Biochemist: The target is a DUF3303 domain-containing protein, or possibly one domain of it, and the binder is a 74-residue minibinder.

Target sequence: MTNRIKFIWDFHGPNGKPTAEHHIKHLGEFVEAKNLQNTILGVEQITPNHHIAFLVVDKELMDSLRAILKPNRGQYYEEE

Starting binder: MKFKVRRFDAINFDKNTPMSYYEVYDENNNYLARIYFDHKTKILYLYYVKDGEEYILKKKSKEVDIDELLEIIR

Predicted complex (target, then binder):
């Protein structure tokens, strides 16, 4: 059973990596400011011209945080 | 070559539709490919690397035929 959701932001083009890294910095500040627990942050390369930023949060926070942060998609996070 | 495939349930927040997402690994757990399928638009994306080159396949499909997609990346 999944208890968390992975929010994903897509960044395309030659500046995709630094833009995703900048977004992760802001997501980190948000996590700290709101004192969110049980989070995972990162950047991932899908292709050289497509990078993502991601934030894993508790599933019960999905609707509230989706409205604030406006990720492009969400993936239910597979727990160990 | 044997593949390991992980499937995840997902949501396209821009369209508010369910998606299927797949990760493909080789037998040594090296990441090979990913597949996205939007159940509303019926658009499938396959991202993979073959012979050091990246490829993106986008097609309309009524379902995910995982065996067909695995043959593309083989």
């Amino acid at each position: 059973m999944t208890n968390r959701i992975k929010f994903i932001w897509d960044f395309h083009g030659p500046n995709g990596k630094p833009t995703a890294e900048h977004h992760i910095k802001h997501l980190g500040e948000f996590v700290e400011a709101k004192n969110l627990q049980n989070t995972i942050l990162g950047v991932e390369q899908i292709t050289p011209n497509h990078h993502i930023a991601f934030l894993v949060v508790d599933k019960e926070l999905m609707d509230s945080l989706r409205a604030i942060l406006k990720p492009n998609r969400g993936q239910y996070y597979e727990e160990e | 070559m044997k593949f390991k495939v992980r499937r995840f349930d997902a949501i396209n927040f821009d369209k508010n539709t369910p998606m299927s997402y797949y990760e493909v690994y080789d037998e040594n757990n090296n990441y090979l490919a990913r597949i996205y399928f939007d159940h509303k638009t019926k658009i499938l994306y396959l991202y993979y690397v073959k012979d050091g080159e990246e490829y993106i396949l986008k097609k309309k499909s009524k379902e995910v035929d995982i065996d067909e997609l695995l043959e593309i990346i083989r």

Where does the binder sit?

Structural biologist: Its first strand pairs with the target strand running from N72 to Y76. Target F7 and the helix bearing M62 and R66 lie nearby, and target I46 and T47 offer a second patch. All structures and binding outcomes here are computed predictions, so experiments might show something different.

Biochemist: The starting binder is our working design until a variant outranks it. True or false: with I11L and F13L, it is predicted to bind less well.

Structural biologist: True. Binder I11 pairs with the backbone of target G74 and rests against Y76, while the loop residue F13 nestles among target F7, M62, R66 and P71 through G74. With both leucines, no reliable binding arrangement emerges. Losing the broad aromatic ring may matter, but the edits come together.

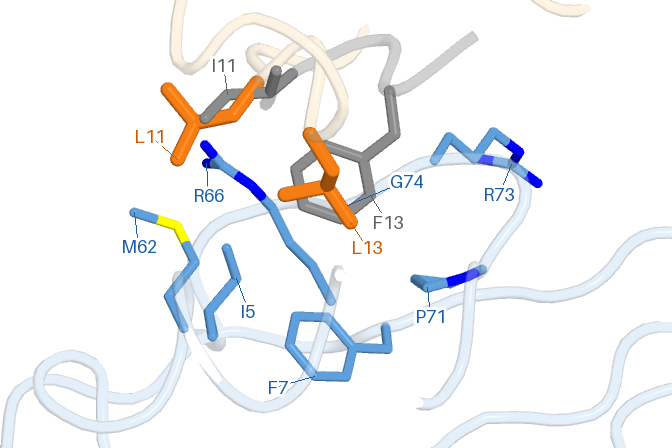
I11L and F13L near target F7, M62, R66 and G74, with old side chains gray, new ones orange and target residues blue. In every panel, a dashed line is a polar contact in that particular model; some don't hold up in repeat predictions, and the text doesn't count them.

Biochemist: What is the expected outcome of D9M, F13Y and E54R?

Structural biologist: Likely impaired binding. Binder D9 pairs with the backbone of target Y76, and binder E54 hydrogen-bonds to target T47. The variant cannot be placed with confidence. An added hydroxyl might crowd position 13, though either charge change could contribute.

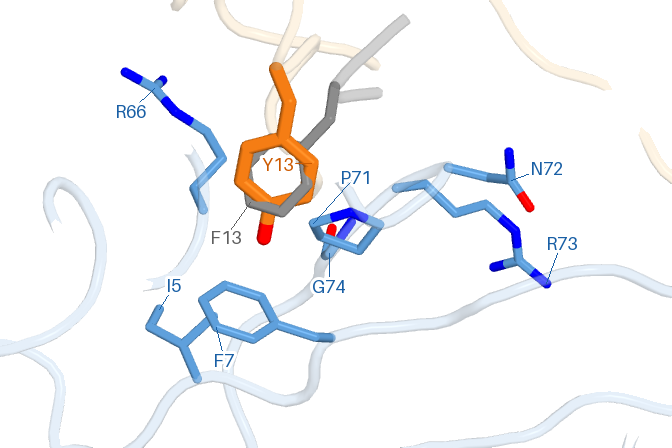
F13Y among target F7, R66, P71 and N72.

Biochemist: Is D9E a help, a hindrance or neither?

Structural biologist: Neither, by prediction, so it is not kept. Glutamate loses the packing against target Y76 but retains the backbone hydrogen bond, which needs no particular side chain.

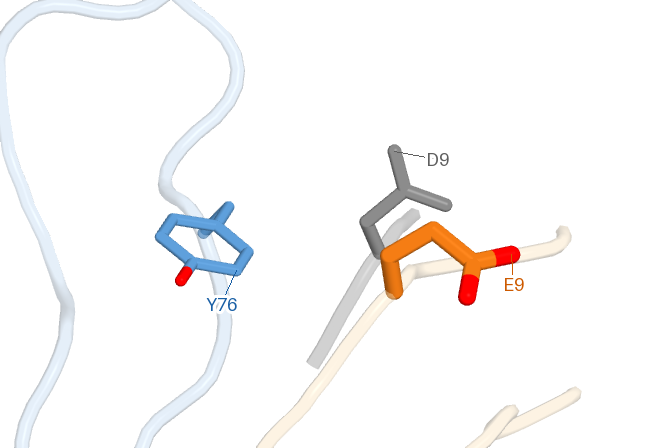
D9E beside target Y76.

Biochemist: True or false: F8I, D9W and Y21L weaken predicted binding.

Structural biologist: True. Binder F8 and Y21 both lie against target Q75, with F8 also reaching target E78, and the variant has no dependable placement. Smaller branched side chains may cover that surface poorly, or tryptophan may be too bulky beside target Y76.

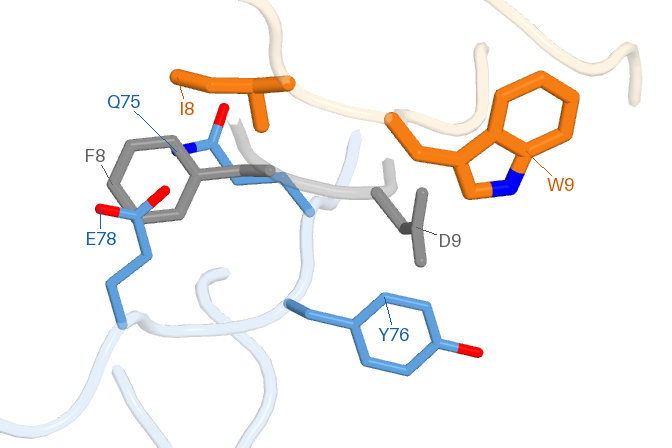
F8I and D9W alongside target Q75, Y76 and E78.

Biochemist: How should D9E, F13L and H39K compare with the working design?

Structural biologist: Likely worse. The binder's position becomes uncertain. Its H39 has no steady target contact to lose, and D9E alone is neutral, so suspicion falls on removing the F13 ring.

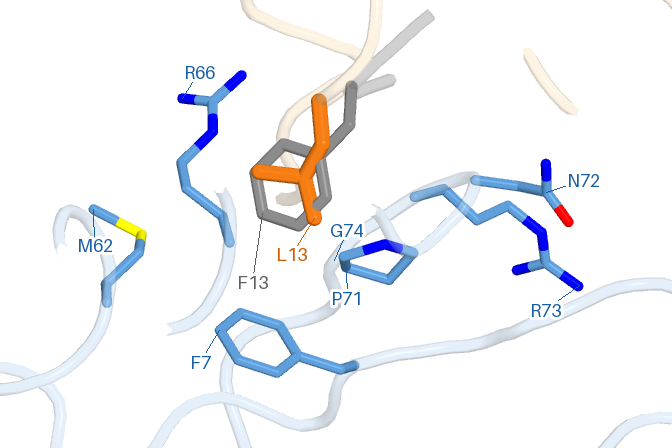
F13L near target F7, M62, R66 and P71.

Biochemist: Your verdict on A10N with E54T?

Structural biologist: A predicted hindrance. Binder A10 sits against target Q75 and binder E54 reaches target T47, but the variant finds no convincing fit. Asparagine could be too large for the first spot, or threonine too short for the second.

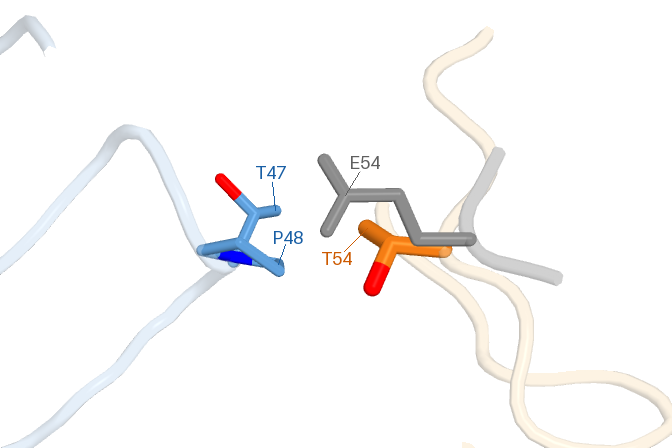
E54T near target T47 and P48, with the variant overlaid on the earlier design's pose.

Biochemist: True or false: N16D lowers predicted affinity.

Structural biologist: False; it stays about the same, and the edit is set aside. A hydrogen bond to target R66 becomes a salt bridge. The cost of pulling water off the charges may cancel their attraction.

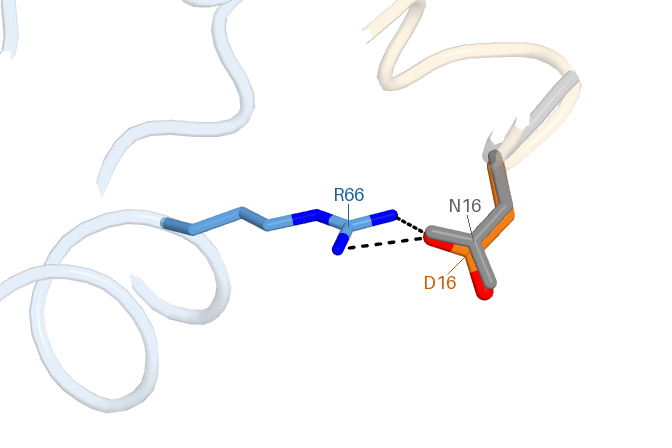
N16D beside target R66.

Biochemist: Report the expected outcome of Y36E.

Structural biologist: Likely improved, and it enters the working design. On the binder's third strand, a tyrosine leaning on target R73 gives way to a glutamate that forms a salt bridge with it, suggesting that this arginine prefers an acidic partner. Binder Y21 also gains packing and a hydrogen bond there. Meanwhile, binder R34 loses its salt bridge to target E44 and sits near the like charge of R73.

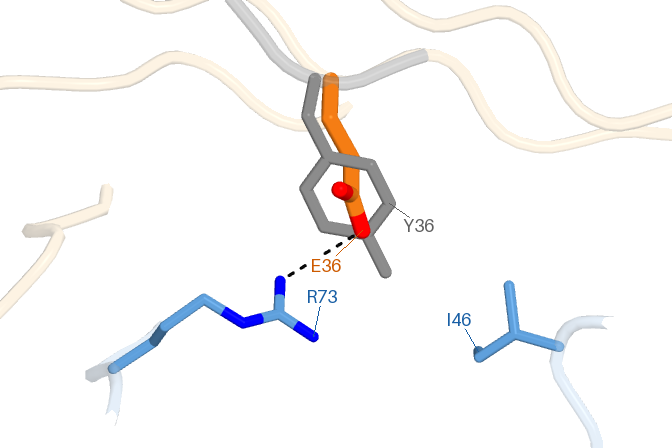
Y36E with target I46 and R73.

Biochemist: Do N12K, F13L and E54L help, hinder or do neither?

Structural biologist: They hinder predicted binding severely, leaving no trustworthy arrangement. Binder N12 only grazes target N72 and R73, but lysine would bring positive charge near that arginine. The variant also gives up the F13 ring and the glutamate now resting on target P48, so blame cannot be assigned.

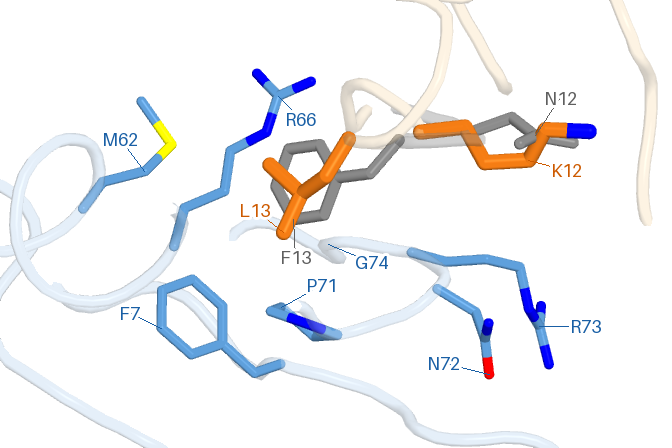
N12K and F13L near target F7, R66, N72 and R73, overlaid on the earlier design's pose.

Biochemist: True or false: with F13I and Y21P, modelled binding falls below the working design's.

Structural biologist: True, far below. The binder docks differently, with I13 against target N15 and P21 just brushing target T19. The contacts of both rings are gone, and proline, lacking a backbone amide hydrogen, may disturb the binder's second strand.

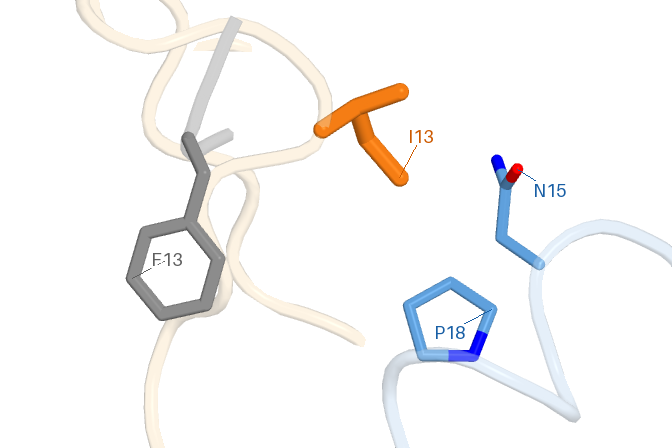
F13I near target N15 and P18, with the old binder overlaid on the new pose.

Biochemist: What is expected of F13L alone?

Structural biologist: Greatly impaired binding, in the prediction. This edit is enough to leave the complex ill defined. Leucine is hydrophobic too, so I infer that the pocket around target F7, M62 and P71 needs the size and flat shape of phenylalanine.

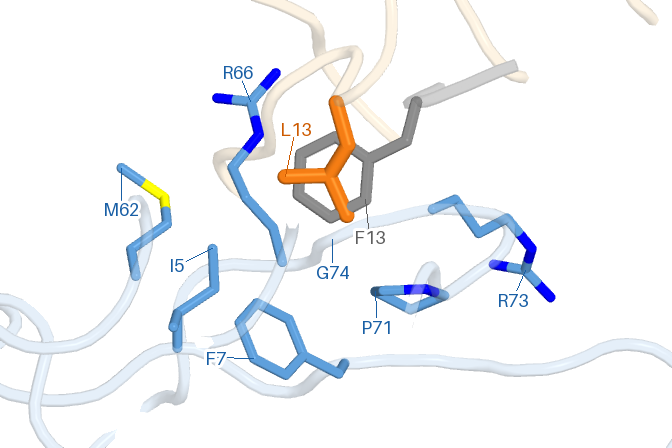
F13L among target I5, F7, M62, R66 and P71.

Biochemist: And your verdict on F8V?

Structural biologist: A large predicted hindrance. The ring spans target Q75 and E78, whereas with valine the binder has no clear placement. Valine suits a strand but probably lacks the reach.

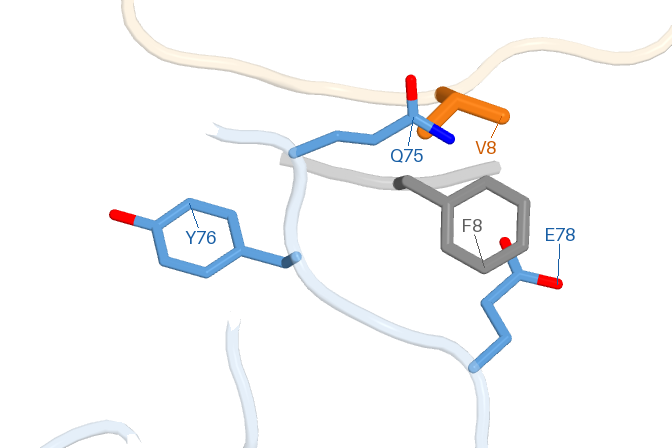
F8V beside target Q75, Y76 and E78.

Biochemist: True or false: R34Q reduces expected binding.

Structural biologist: True, and by a lot. Although close to target R73, binder R34 lies against target I46 and hydrogen-bonds to Q75. Glutamine would remove the repulsion, yet gives no reliable complex, so the long arginine seems to supply more than it costs.

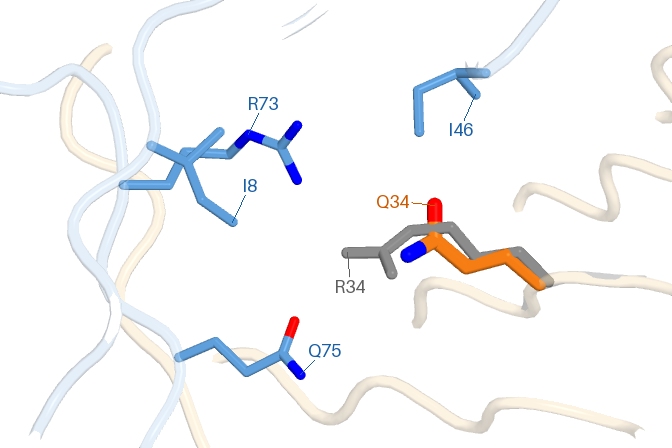
R34Q near target I46, R73 and Q75, overlaid on the earlier design's pose.

Biochemist: How are D9L, N12H and E54D expected to fare?

Structural biologist: Likely much worse. The original binder residues meet target Y76, skim N72 and R73, and touch P48, respectively. The variant's docking is too uncertain to show which change matters.

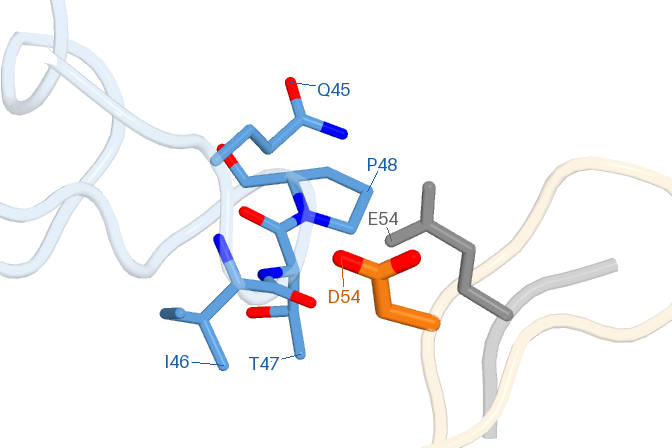
E54D near target Q45 through P48, overlaid on the earlier design's pose.

Biochemist: D14V with N16D: help, hindrance or neither?

Structural biologist: Neither, really, as modelled, so both are left behind. Valine in the binder's loop keeps the backbone bond and packing with target N72 but drops another hydrogen bond to it. Binder D16 again forms a salt bridge with target R66. The effects may be small, or may offset each other.

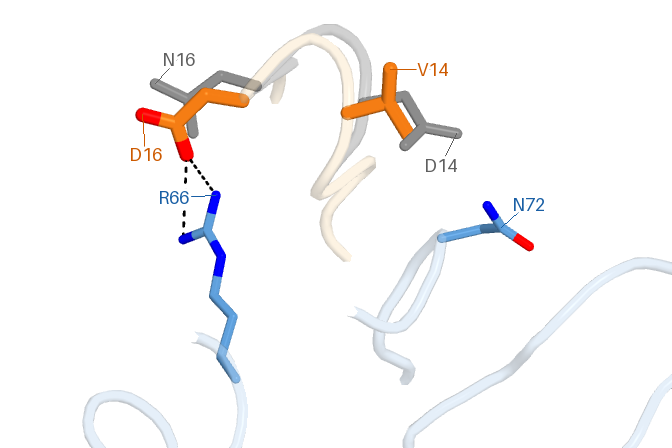
D14V and N16D with target R66 and N72.

Biochemist: True or false: Y47F costs predicted affinity.

Structural biologist: False; it is comparable, and the working design keeps tyrosine. On the binder's fourth strand, the ring still meets target T47 but leaves I46. Elsewhere, binder I11 gains packing with target G74, while binder F8 loses target E78 and binder R34 loses its bond to target Q75. The hydroxyl appears dispensable.

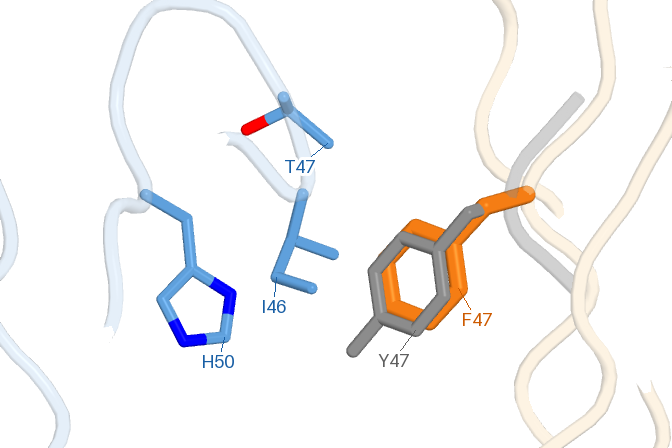
Y47F near target I46, T47 and H50.

Biochemist: Give me the expected outcome of E23D.

Structural biologist: Likely badly impaired. Binder E23, on the second strand, makes only glancing contact with target Q75, yet shortening it leaves no credible docking. The contacts do not explain this.

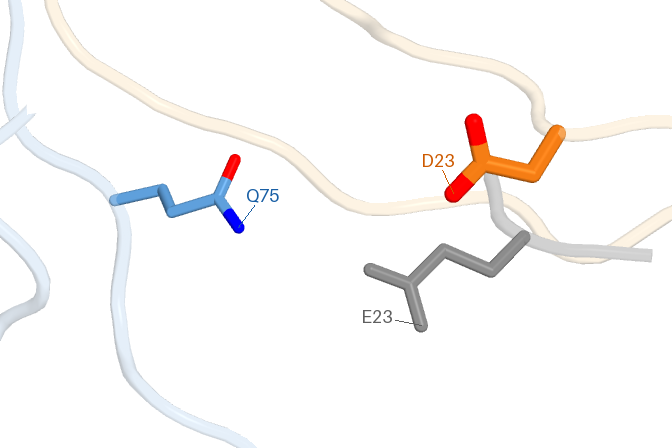
E23D beside target Q75.

Biochemist: What is the verdict on D9E with E23N?

Structural biologist: A predicted help, and both are carried forward. Binder E9 keeps only the backbone bond to target Y76, and N23 has no steady target contact. Further away, binder Y31 gains a hydrogen bond to the backbone of target I46, and binder E54 gains bonds to target N49, while binder R34 loses its bond to target Q75. That rearrangement may explain the gain, but neither edit is isolated in this background.

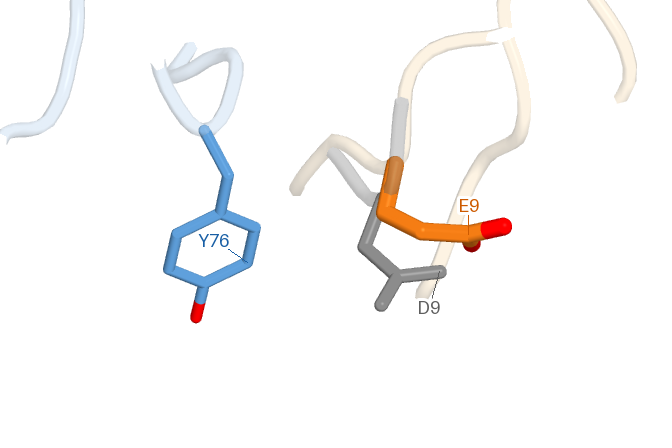
D9E next to target Y76.

Biochemist: True or false: with N16D, Y21E and N23E, predicted binding falls short of the working design's.

Structural biologist: False; it is predicted to be far better, and all three are kept. Binder D16 turns a faint contact with target R66 into a salt bridge. Binder E21 lies along target R73 as tyrosine does, but forms a salt bridge with it and hydrogen-bonds to target Q75, which the restored E23 just grazes. Binder I11 gains target M62, and binder Y31 trades its hydrogen bond for packing against target I46 and T47, as binder R34 and Y47 leave I46. Since N16D is neutral earlier, a second acid at R73 is an appealing explanation, though no variant isolates it.

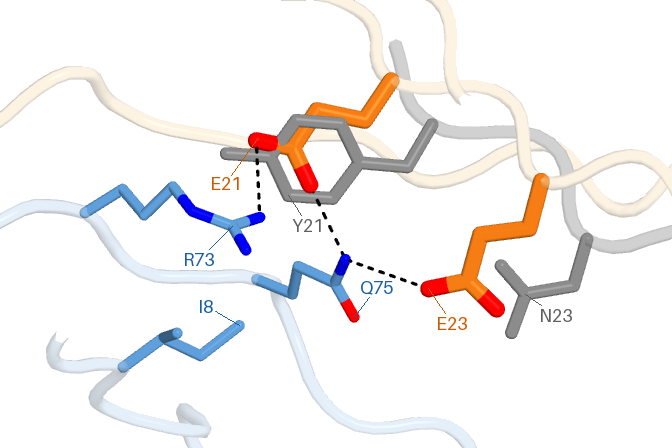
Y21E and N23E with target I8, R73 and Q75.

Biochemist: Which design is best overall?

Structural biologist: That variant, which is predicted to bind far better than the start and differs from it by D9E, N16D, Y21E and Y36E.

Final binder: MKFKVRRFEAINFDKDTPMSEYEVYDENNNYLARIEFDHKTKILYLYYVKDGEEYILKKKSKEVDIDELLEIIR

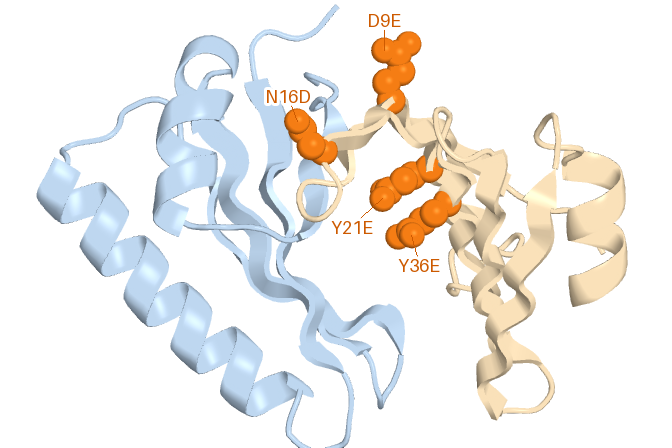
The whole final complex, with the target pale blue, the binder pale orange and side chains that differ from the start as orange spheres.

Biochemist: So what does this target want from a binder?

Structural biologist: The predictions favor backbone pairing from binder positions 9, 11, 13 and 14 to target Y76, G74 and N72. Along that stretch, they favor phenylalanine at 13 for the pocket by target F7 and M62, and phenylalanine at 8 over target Q75. They also favor glutamates facing target R73, with direct support at binder position 36 and joint support at 21. Aspartate at 16 pairs with target R66 but brings no clear gain alone, so a new salt bridge is no guarantee.

They argue against shrinking either phenylalanine to an aliphatic side chain, replacing binder R34 with glutamine, or putting aspartate at 23, however minor that position's contacts look.